# Substitutions in a nanobody against an Agarivorans regulator

The target is a putative transcriptional regulator from Agarivorans, and the sequence here may be just one domain of it. Its site spans helices and adjoining loops, with hydrophobic side chains lying among charged and polar ones.

Target sequence: MANTQIKKAKITSERVKPTKGRPEVDAAGRDLFLKQVTSGLLEGHLTQGQALKELRLKVLNLKQEQYASMVGVSRKVLSQIENDKGNFSFSIINKVFRPVGLQVGIIPRHQDVLRDALLTPSNKYNLKD

Starting nanobody (VHH): QVQLVESGGGLVQAGGSLRLSCAASRRISGFDIVAWFRQAPGKEREFVAKIEWSGDSTTYGDSVKGRFTISRDNAEYLVYLQMDSLKPEDTAVYYCAAIDGPVDPEYLGPLAYWGQGTQVTVSS

Predicted structure:
């Protein structure tokens, strides 16, 4: 018990660094967060704009201006997408969501159908990269 | 776990050149996006350049267009940032990031891996 408490305190103390703009969460915490955001998006608990904002802030730790510059859109366009405003082509949406590992796709509307499809082998339609 | 290591930083006179390198700590089958960011003391982190897996799609921040070139060595999984016509305002810590890359098998985790940074100092 004493070694466990000492290790926890020492680990916590050693992980605190004054690095502005960098993620502070370890890989396991980011993995859980990514799963939670992705699940929320797929289950309809988050809009695509909300999901983008969460992933930009929590995974990449980039402000809108930095992110917009990286994906080649204006900060205003990024803000509109994150606030679920405006109409944008699939090409623009895919470009903006690529850094957070998302893309536009057609998915089943019903969760049971989606789950069953993901658990079903797709060998018949094996599309080679 | 995957870690990125930047190298090639240092002290250079204004008008000079440097080439930064970004390497993974172990071989991975490829990242879809590699980007460079920089942060000067007291300033916010700034996007510098991005290259996508295709090698045909590059993007540059406005402050570096025409002076910096990002490229990759597909055989070695290395990404380079060639910095020419350097100015004192290019002084910063430069970070590479692998974005939307392969997931670490131990962690089904983050879409981004960041390096520790390499210092670039441009004297007038």
């Amino acid at each position: 018990m004493a070694n466990t408490q000492i290790k926890k305190a020492k680990i916590t103390s050693e992980r605190v660094k004054p690095t502005k703009g960098r993620p502070e969460v370890d890989a396991a915490g980011r993995d859980l967060f990514l799963k939670q955001v992705t699940s929320g998006l797929l289950e309809g608990h988050l809009t695509q704009g909300q999901a983008l904002k969460e992933l930009r802030l929590k995974v990449l730790n980039l402000k809108q201006e930095q992110y917009a510059s990286m994906v080649g859109v204006s900060r205003k366009v990024l803000s509109q997408i994150e606030n679920d405003k405006g109409n944008f082509s699939f090409s623009i949406i895919n470009k903006v969501f690529r850094p957070v590992g998302l893309q536009v796709g057609i998915i089943p509307r019903h969760q049971d159908v989606l789950r069953d499809a993901l658990l079903t082998p797709s060998n018949k339609y094996n599309l080679k990269d | 776990q995957v870690q990125l290591v930047e190298s090639g930083g240092g002290l250079v006179q204004a008008g000079g050149s440097l080439r930064l390198s970004c390497a993974a700590s172990r071989r991975i089958s490829g990242f879809d996006i590699v980007a460079w960011f920089r942060q000067a003391p007291g300033k916010e982190r700034e996007f510098v350049a991005k290259i996508e897996w295709s090698g045909d799609s590059t993007t540059y921040g406005d402050s570096v267009k025409g002076r910096f070139t990002i490229s990759r060595d597909n055989a070695e999984y290395l990404v380079y940032l060639q910095m020419d016509s350097l100015k004192p305002e290019d002084t910063a810590v430069y970070y590479c990031a692998a974005i939307d890359g392969p997931v670490d098998p131990e962690y089904l985790g983050p879409l981004a891996y960041w390096g520790q940074g390499t210092q670039v100092t441009v004297s007038s």

Numbering runs sequentially along each chain and follows no antibody scheme. None of these binders has been made or tested, so all structures and binding effects are predictions.

In the starting model, binder framework residues F37 and F47 cover target L62, S69 and M70, while binder E44 forms a salt bridge with target K63. The CDRs meet target M70, the stretch from R98 to V100, and helical residues including L34, V59 and L60. Each mutant is built on the running best and compared with it, beginning with this design.

## The CDRs around target R98, P99 and V100

With I33L and L111V together, the binder is predicted to hold the target less firmly. In the starting design, I33 in CDR1 rests against target R98 and P99, and L111 in CDR3 sits among target L34, V59 and V100. The mutant cannot be placed reliably on the target, so its contacts are unknown. Both substitutions keep the hydrophobic character but change branching or reach, which could spoil a close fit. Either or both may be responsible, and neither is kept.

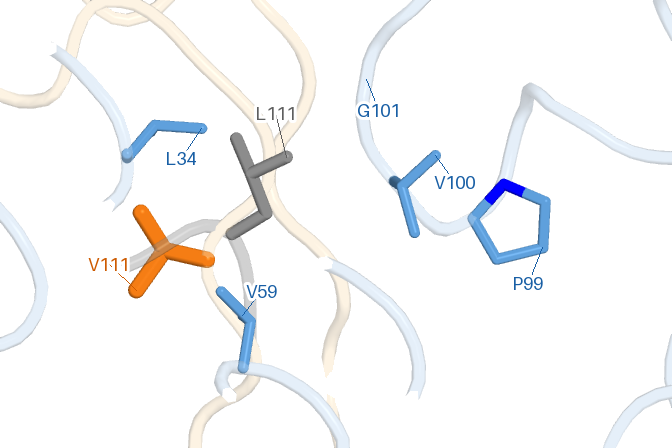
L111V, with the mutant laid onto the earlier pose, showing the old side chain in gray, the new one in orange and target L34, V59, P99, V100 and G101 in blue. Here and below, any dashes link polar atoms that lie close in one sampled model; the description keeps to bonds found in a majority of the models.

Relative to the running best, E52D makes the nanobody a poorer predicted binder. E52 in CDR2 forms a salt bridge with target R98, whereas the mutant yields no trustworthy arrangement of the complex. Aspartate has the same charge but is one methylene shorter, so a reasonable inference is that the carboxylate needs glutamate's reach. E52 stays.

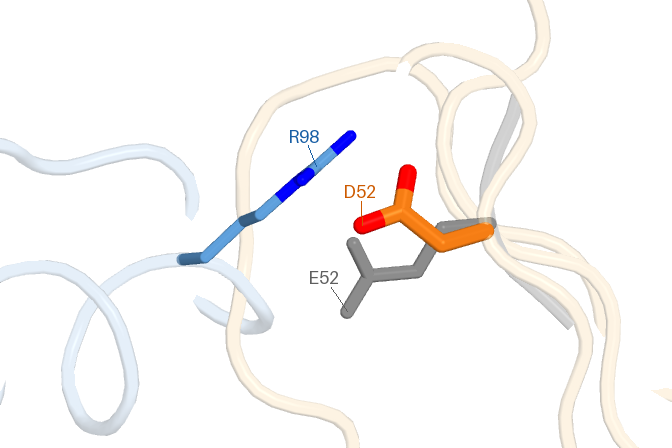
E52D beside target R98, with the mutant laid onto the earlier pose.

The modelled interface after L111F is plausibly less stable. This time the CDR3 leucine touching target L34, V59 and V100 changes alone, and the binder's placement again becomes uncertain. Phenylalanine offers more hydrophobic surface, but its rigid ring may not fit where leucine does. The starting design remains the running best.

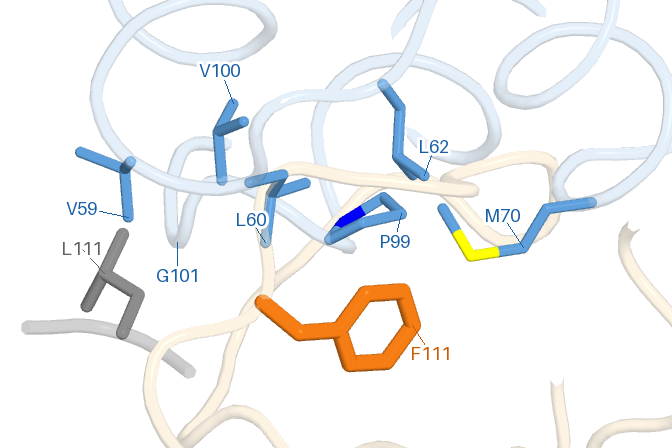
L111F laid onto the earlier pose, among target residues including V59, L60, M70 and V100.

If the binder takes A112W, its complex is expected to form more readily. A112 in CDR3 only grazes target R30, V59 and L60. The tryptophan lies against target L60 and P99 and makes a hydrogen bond to the P99 backbone. An indole combines a broad nonpolar face with a hydrogen bond donor, which probably suits a hydrophobic patch with accessible backbone.

The binder also shifts. Its R45 gains contact with target L62, its E46 meets target Q66, and the backbone hydrogen bond to Q66 passes from binder R45 to F47. Binder P110 leaves target R30. A112W is carried forward.

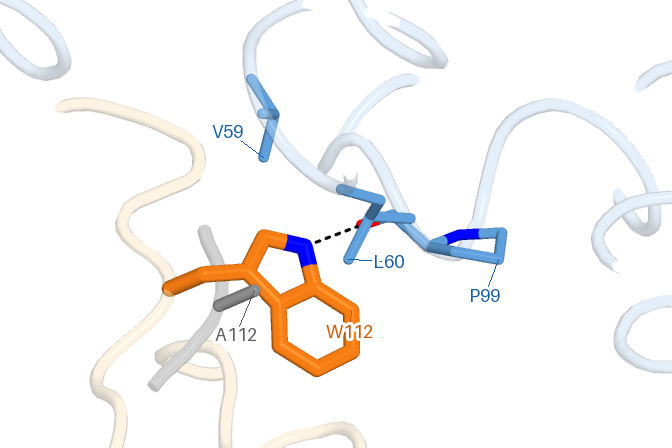
A112W with target V59, L60 and P99.

## CDR2 and binder position 110

With K50S and P110M, the binder is predicted to grip the target less firmly. K50 in CDR2 lies against target M70 and hydrogen bonds to its backbone, while the short serine hardly reaches it. P110 in CDR3 touches target L34, V100 and G101 in the running best, and methionine keeps only G101 in a shifted pose. Both positions lose contacts, so the cost cannot be assigned to one. The pair is dropped.

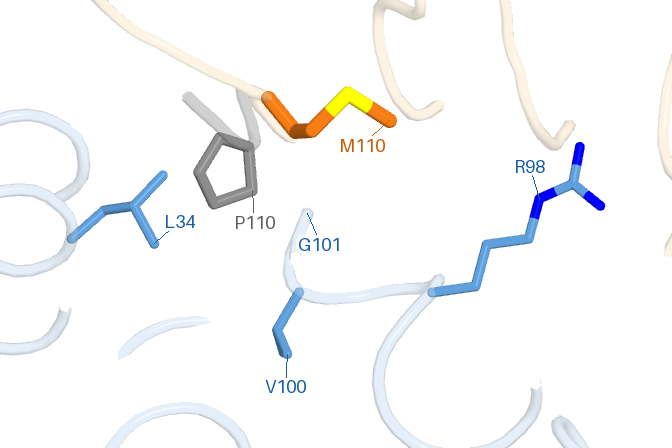
P110M with target L34, R98, V100 and G101.

Compared with the running best, E52F gives a far poorer binder in the prediction. Phenylalanine cannot replace the salt bridge from this CDR2 position to target R98, and no dependable pose emerges. Aromatic rings can stack on arginine, but there is no sign of that helping here. Together with E52D, this suggests that both charge and length matter, and the glutamate is retained.

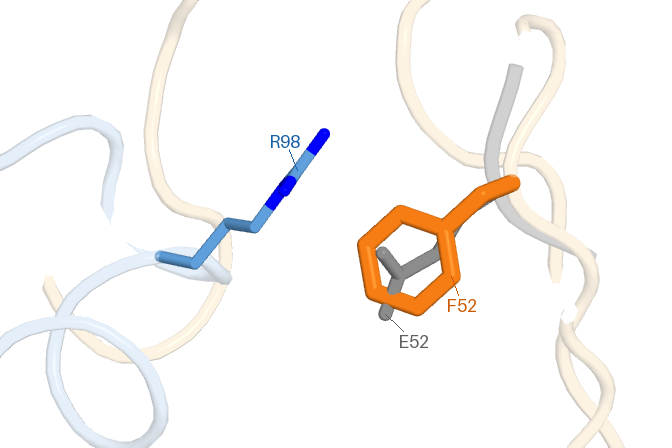
E52F beside target R98, with the mutant laid onto the earlier pose.

After P110Q, the interface is predicted to be far more stable. The CDR3 proline's contacts with target L34, V100 and G101 disappear, the binder moves, and the glutamine finds no consistent partner. These contacts do not explain the gain. Proline restricts the backbone and lacks an amide hydrogen, so glutamine might let the loop settle differently. Methionine also removes that restriction, but its own effect is obscured by K50S. The running best now carries P110Q and A112W.

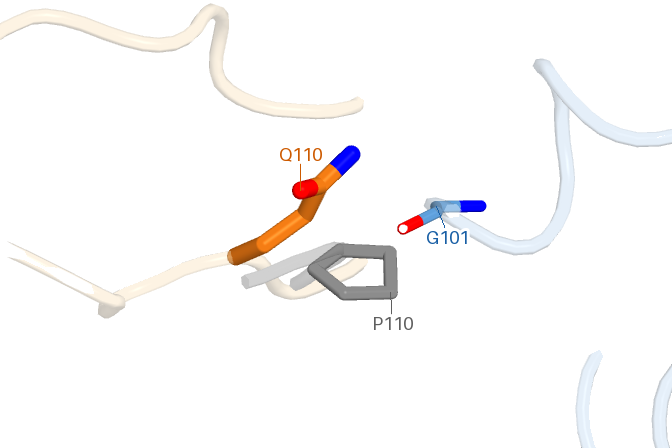
P110Q near target G101, with the old binder laid onto the new pose.

## Along CDR3 and across to target M70

If the binder undergoes L111I, the complex is expected to form far less readily. In the current running best, L111 has no persistent contact with the target, while isoleucine touches target D31 in an altered pose. Gaining a contact is therefore no guarantee of improvement. Isoleucine branches next to the backbone, which may disturb the shape of CDR3, and a nonpolar side chain offers little to an aspartate. L111 stays.

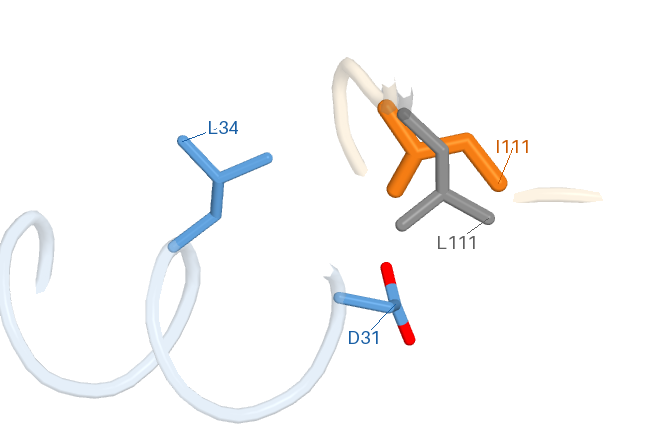
L111I near target D31 and L34, with the old binder laid onto the new pose.

With E106S, the modelled binder holds the target about as firmly as before. The pose moves, but neither glutamate nor serine at this CDR3 position engages the target consistently. That fits a position whose charge matters little to the interface. The substitution is not adopted.

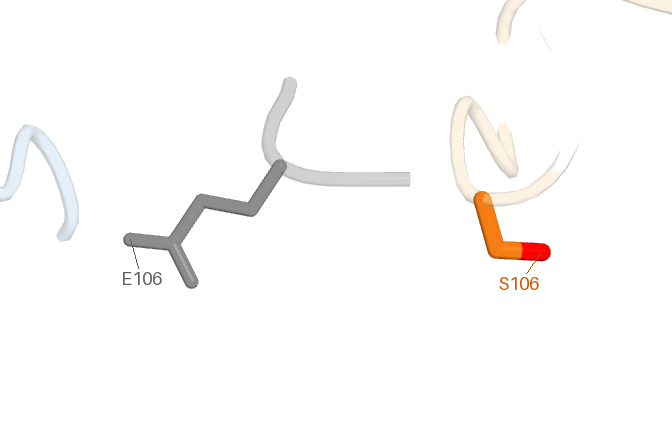
E106S, with the old binder laid onto the new pose and no target residue close enough to draw.

Relative to the running best, L111R with W112Y makes a far poorer predicted binder. Beforehand, binder W112 contacts target V59, L60 and P99 and hydrogen bonds to the P99 backbone, while L111 has no regular partner. The mutant's position is too uncertain to read contacts from. Tyrosine may fail to reproduce the indole's fit, and arginine puts a charge beside a hydrophobic patch, but the two effects cannot be separated. Neither substitution is kept.

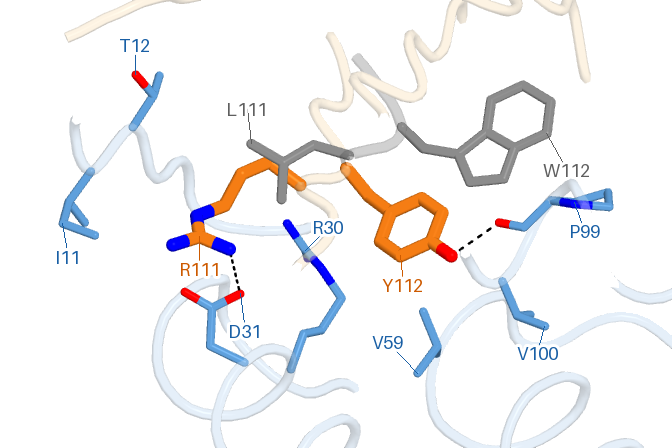
W112Y and L111R with target residues including R30, D31, V59, P99 and V100.

The computed interface after K50R and L111V is far less stable. Binder K50 had its packing and backbone hydrogen bond at target M70, L111 had no lasting contact, and the mutant has no reliable placement. Arginine preserves the charge, but its broad guanidinium may not fit where lysine's amine does. Valine branches next to the backbone like isoleucine, so it could also account for the loss. The running best is unchanged.

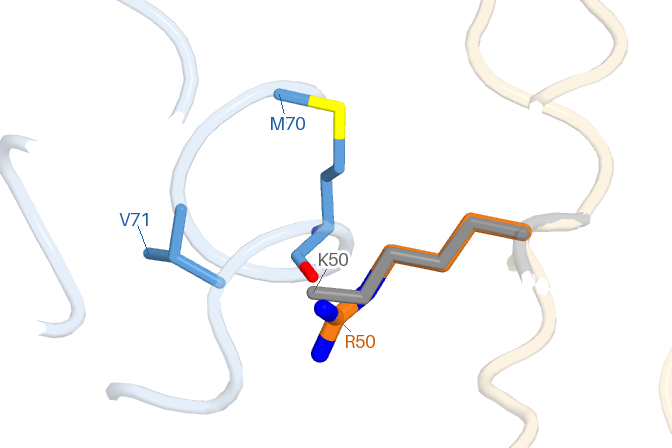
K50R near target M70 and V71, with the mutant laid onto the earlier pose.

## CDR1 and target R98

If the binder takes D32Y, its complex is predicted to form less readily. In the running best, D32 in CDR1 lies against target R98 and forms a salt bridge with it, whereas tyrosine only brushes that arginine. As the binder shifts, its Y95 gains contact with target R22 and its Q116 hydrogen bonds to the same residue. These additions apparently do not make up for the lost charge pair, and D32 stays.

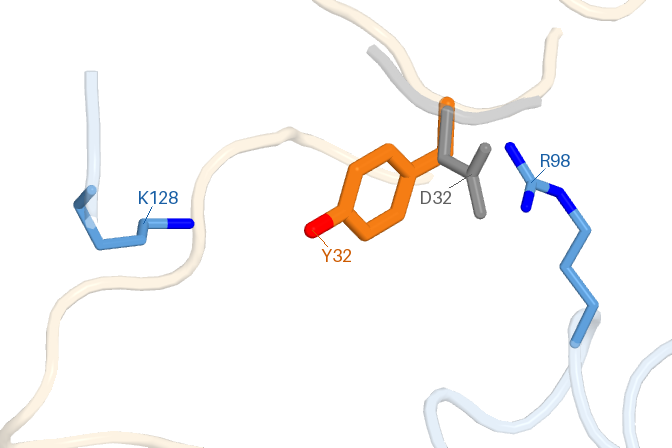
D32Y with target R98 and K128.

With I33F and D100R, the binder is predicted to hold the target more firmly. F33 in CDR1 contacts target R98 and P99 just as isoleucine does, and a flat ring may cover arginine and proline better. Binder position 100, in CDR3, makes no sustained target contact as either aspartate or arginine, although reversing its charge could influence the loop. The pose shifts, and binder L111 now meets target G101. Neither substitution is tried alone, so the credit belongs to the pair, and both join the running best.

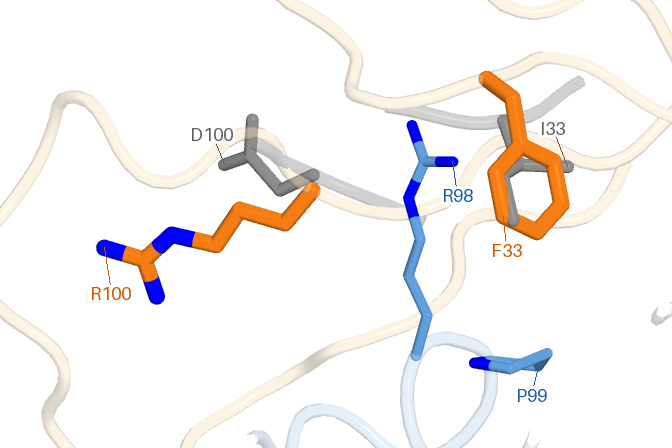
I33F and D100R with target R98 and P99.

## Along CDR2

Against the running best, W53V with D56G gives a roughly equivalent binder in the model. Neither CDR2 position holds a regular contact with the target before or after, which may be why losing a large ring and a charge is tolerated. Binder Q110 picks up contact with target D31 as the pose moves, without a clear overall benefit. The pair is not carried forward.

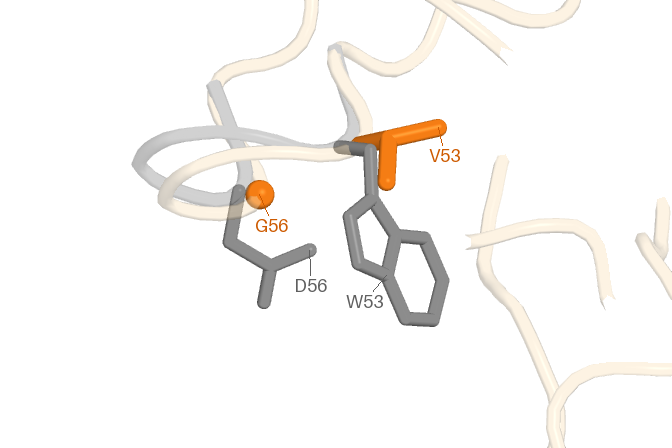
W53V and D56G, with the old binder laid onto the new pose and no target residue close enough to draw.

The interface after K50E is predicted to be far less stable. The CDR2 lysine rests on target M70 and hydrogen bonds to its backbone, while the mutant cannot be positioned with any certainty. Lysine can donate a hydrogen bond to a backbone carbonyl, and a charged glutamate cannot. The substitution also puts another acid near binder E52. Either could contribute, and because this change comes alone, it shows that position 50 itself matters to the prediction. K50 stays.

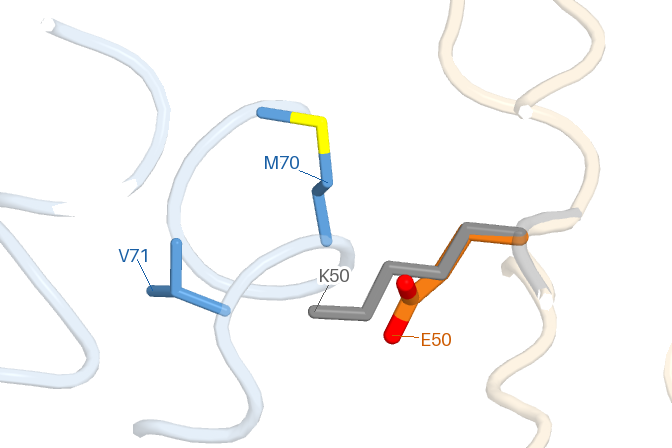
K50E near target M70 and V71, with the mutant laid onto the earlier pose.

## The whole interface

The best design overall carries I33F, D100R, P110Q and A112W. It is predicted to bind far better than the starting nanobody, and its interface is modelled with confidence.

Final sequence: QVQLVESGGGLVQAGGSLRLSCAASRRISGFDFVAWFRQAPGKEREFVAKIEWSGDSTTYGDSVKGRFTISRDNAEYLVYLQMDSLKPEDTAVYYCAAIRGPVDPEYLGQLWYWGQGTQVTVSS

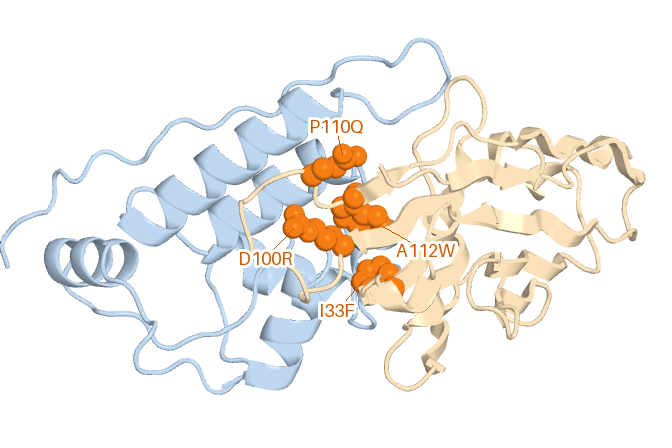
The final complex, with the target in pale blue, the binder in pale orange and the side chains that differ from the start as orange spheres.

Around target R98, the predictions favor acids at binder positions 32 and 52, both forming salt bridges, with glutamate preferred at 52. Binder F33 covers target R98 and P99, though its benefit is seen only alongside D100R. At target M70, they favor lysine at binder position 50, which supplies both packing and a hydrogen bond. Binder F37 and F47 also contact that methionine, but they are never varied.

In CDR3, the predictions favor tryptophan at 112, against target L60 and P99, and leucine at 111, which in the final model touches target L34, V100 and G101. Glutamine is strongly preferred to proline at binder position 110. Its final hydrogen bond to target D31 uses its backbone, so the advantage may lie in loop shape.

The changes to avoid, on these predictions, are removing or shortening the acids facing target R98, reversing the charge of binder K50, and replacing binder L111, even with a similar hydrophobic residue. Binder positions 53, 56 and 106 tolerate the substitutions tried and look like the safer places to vary.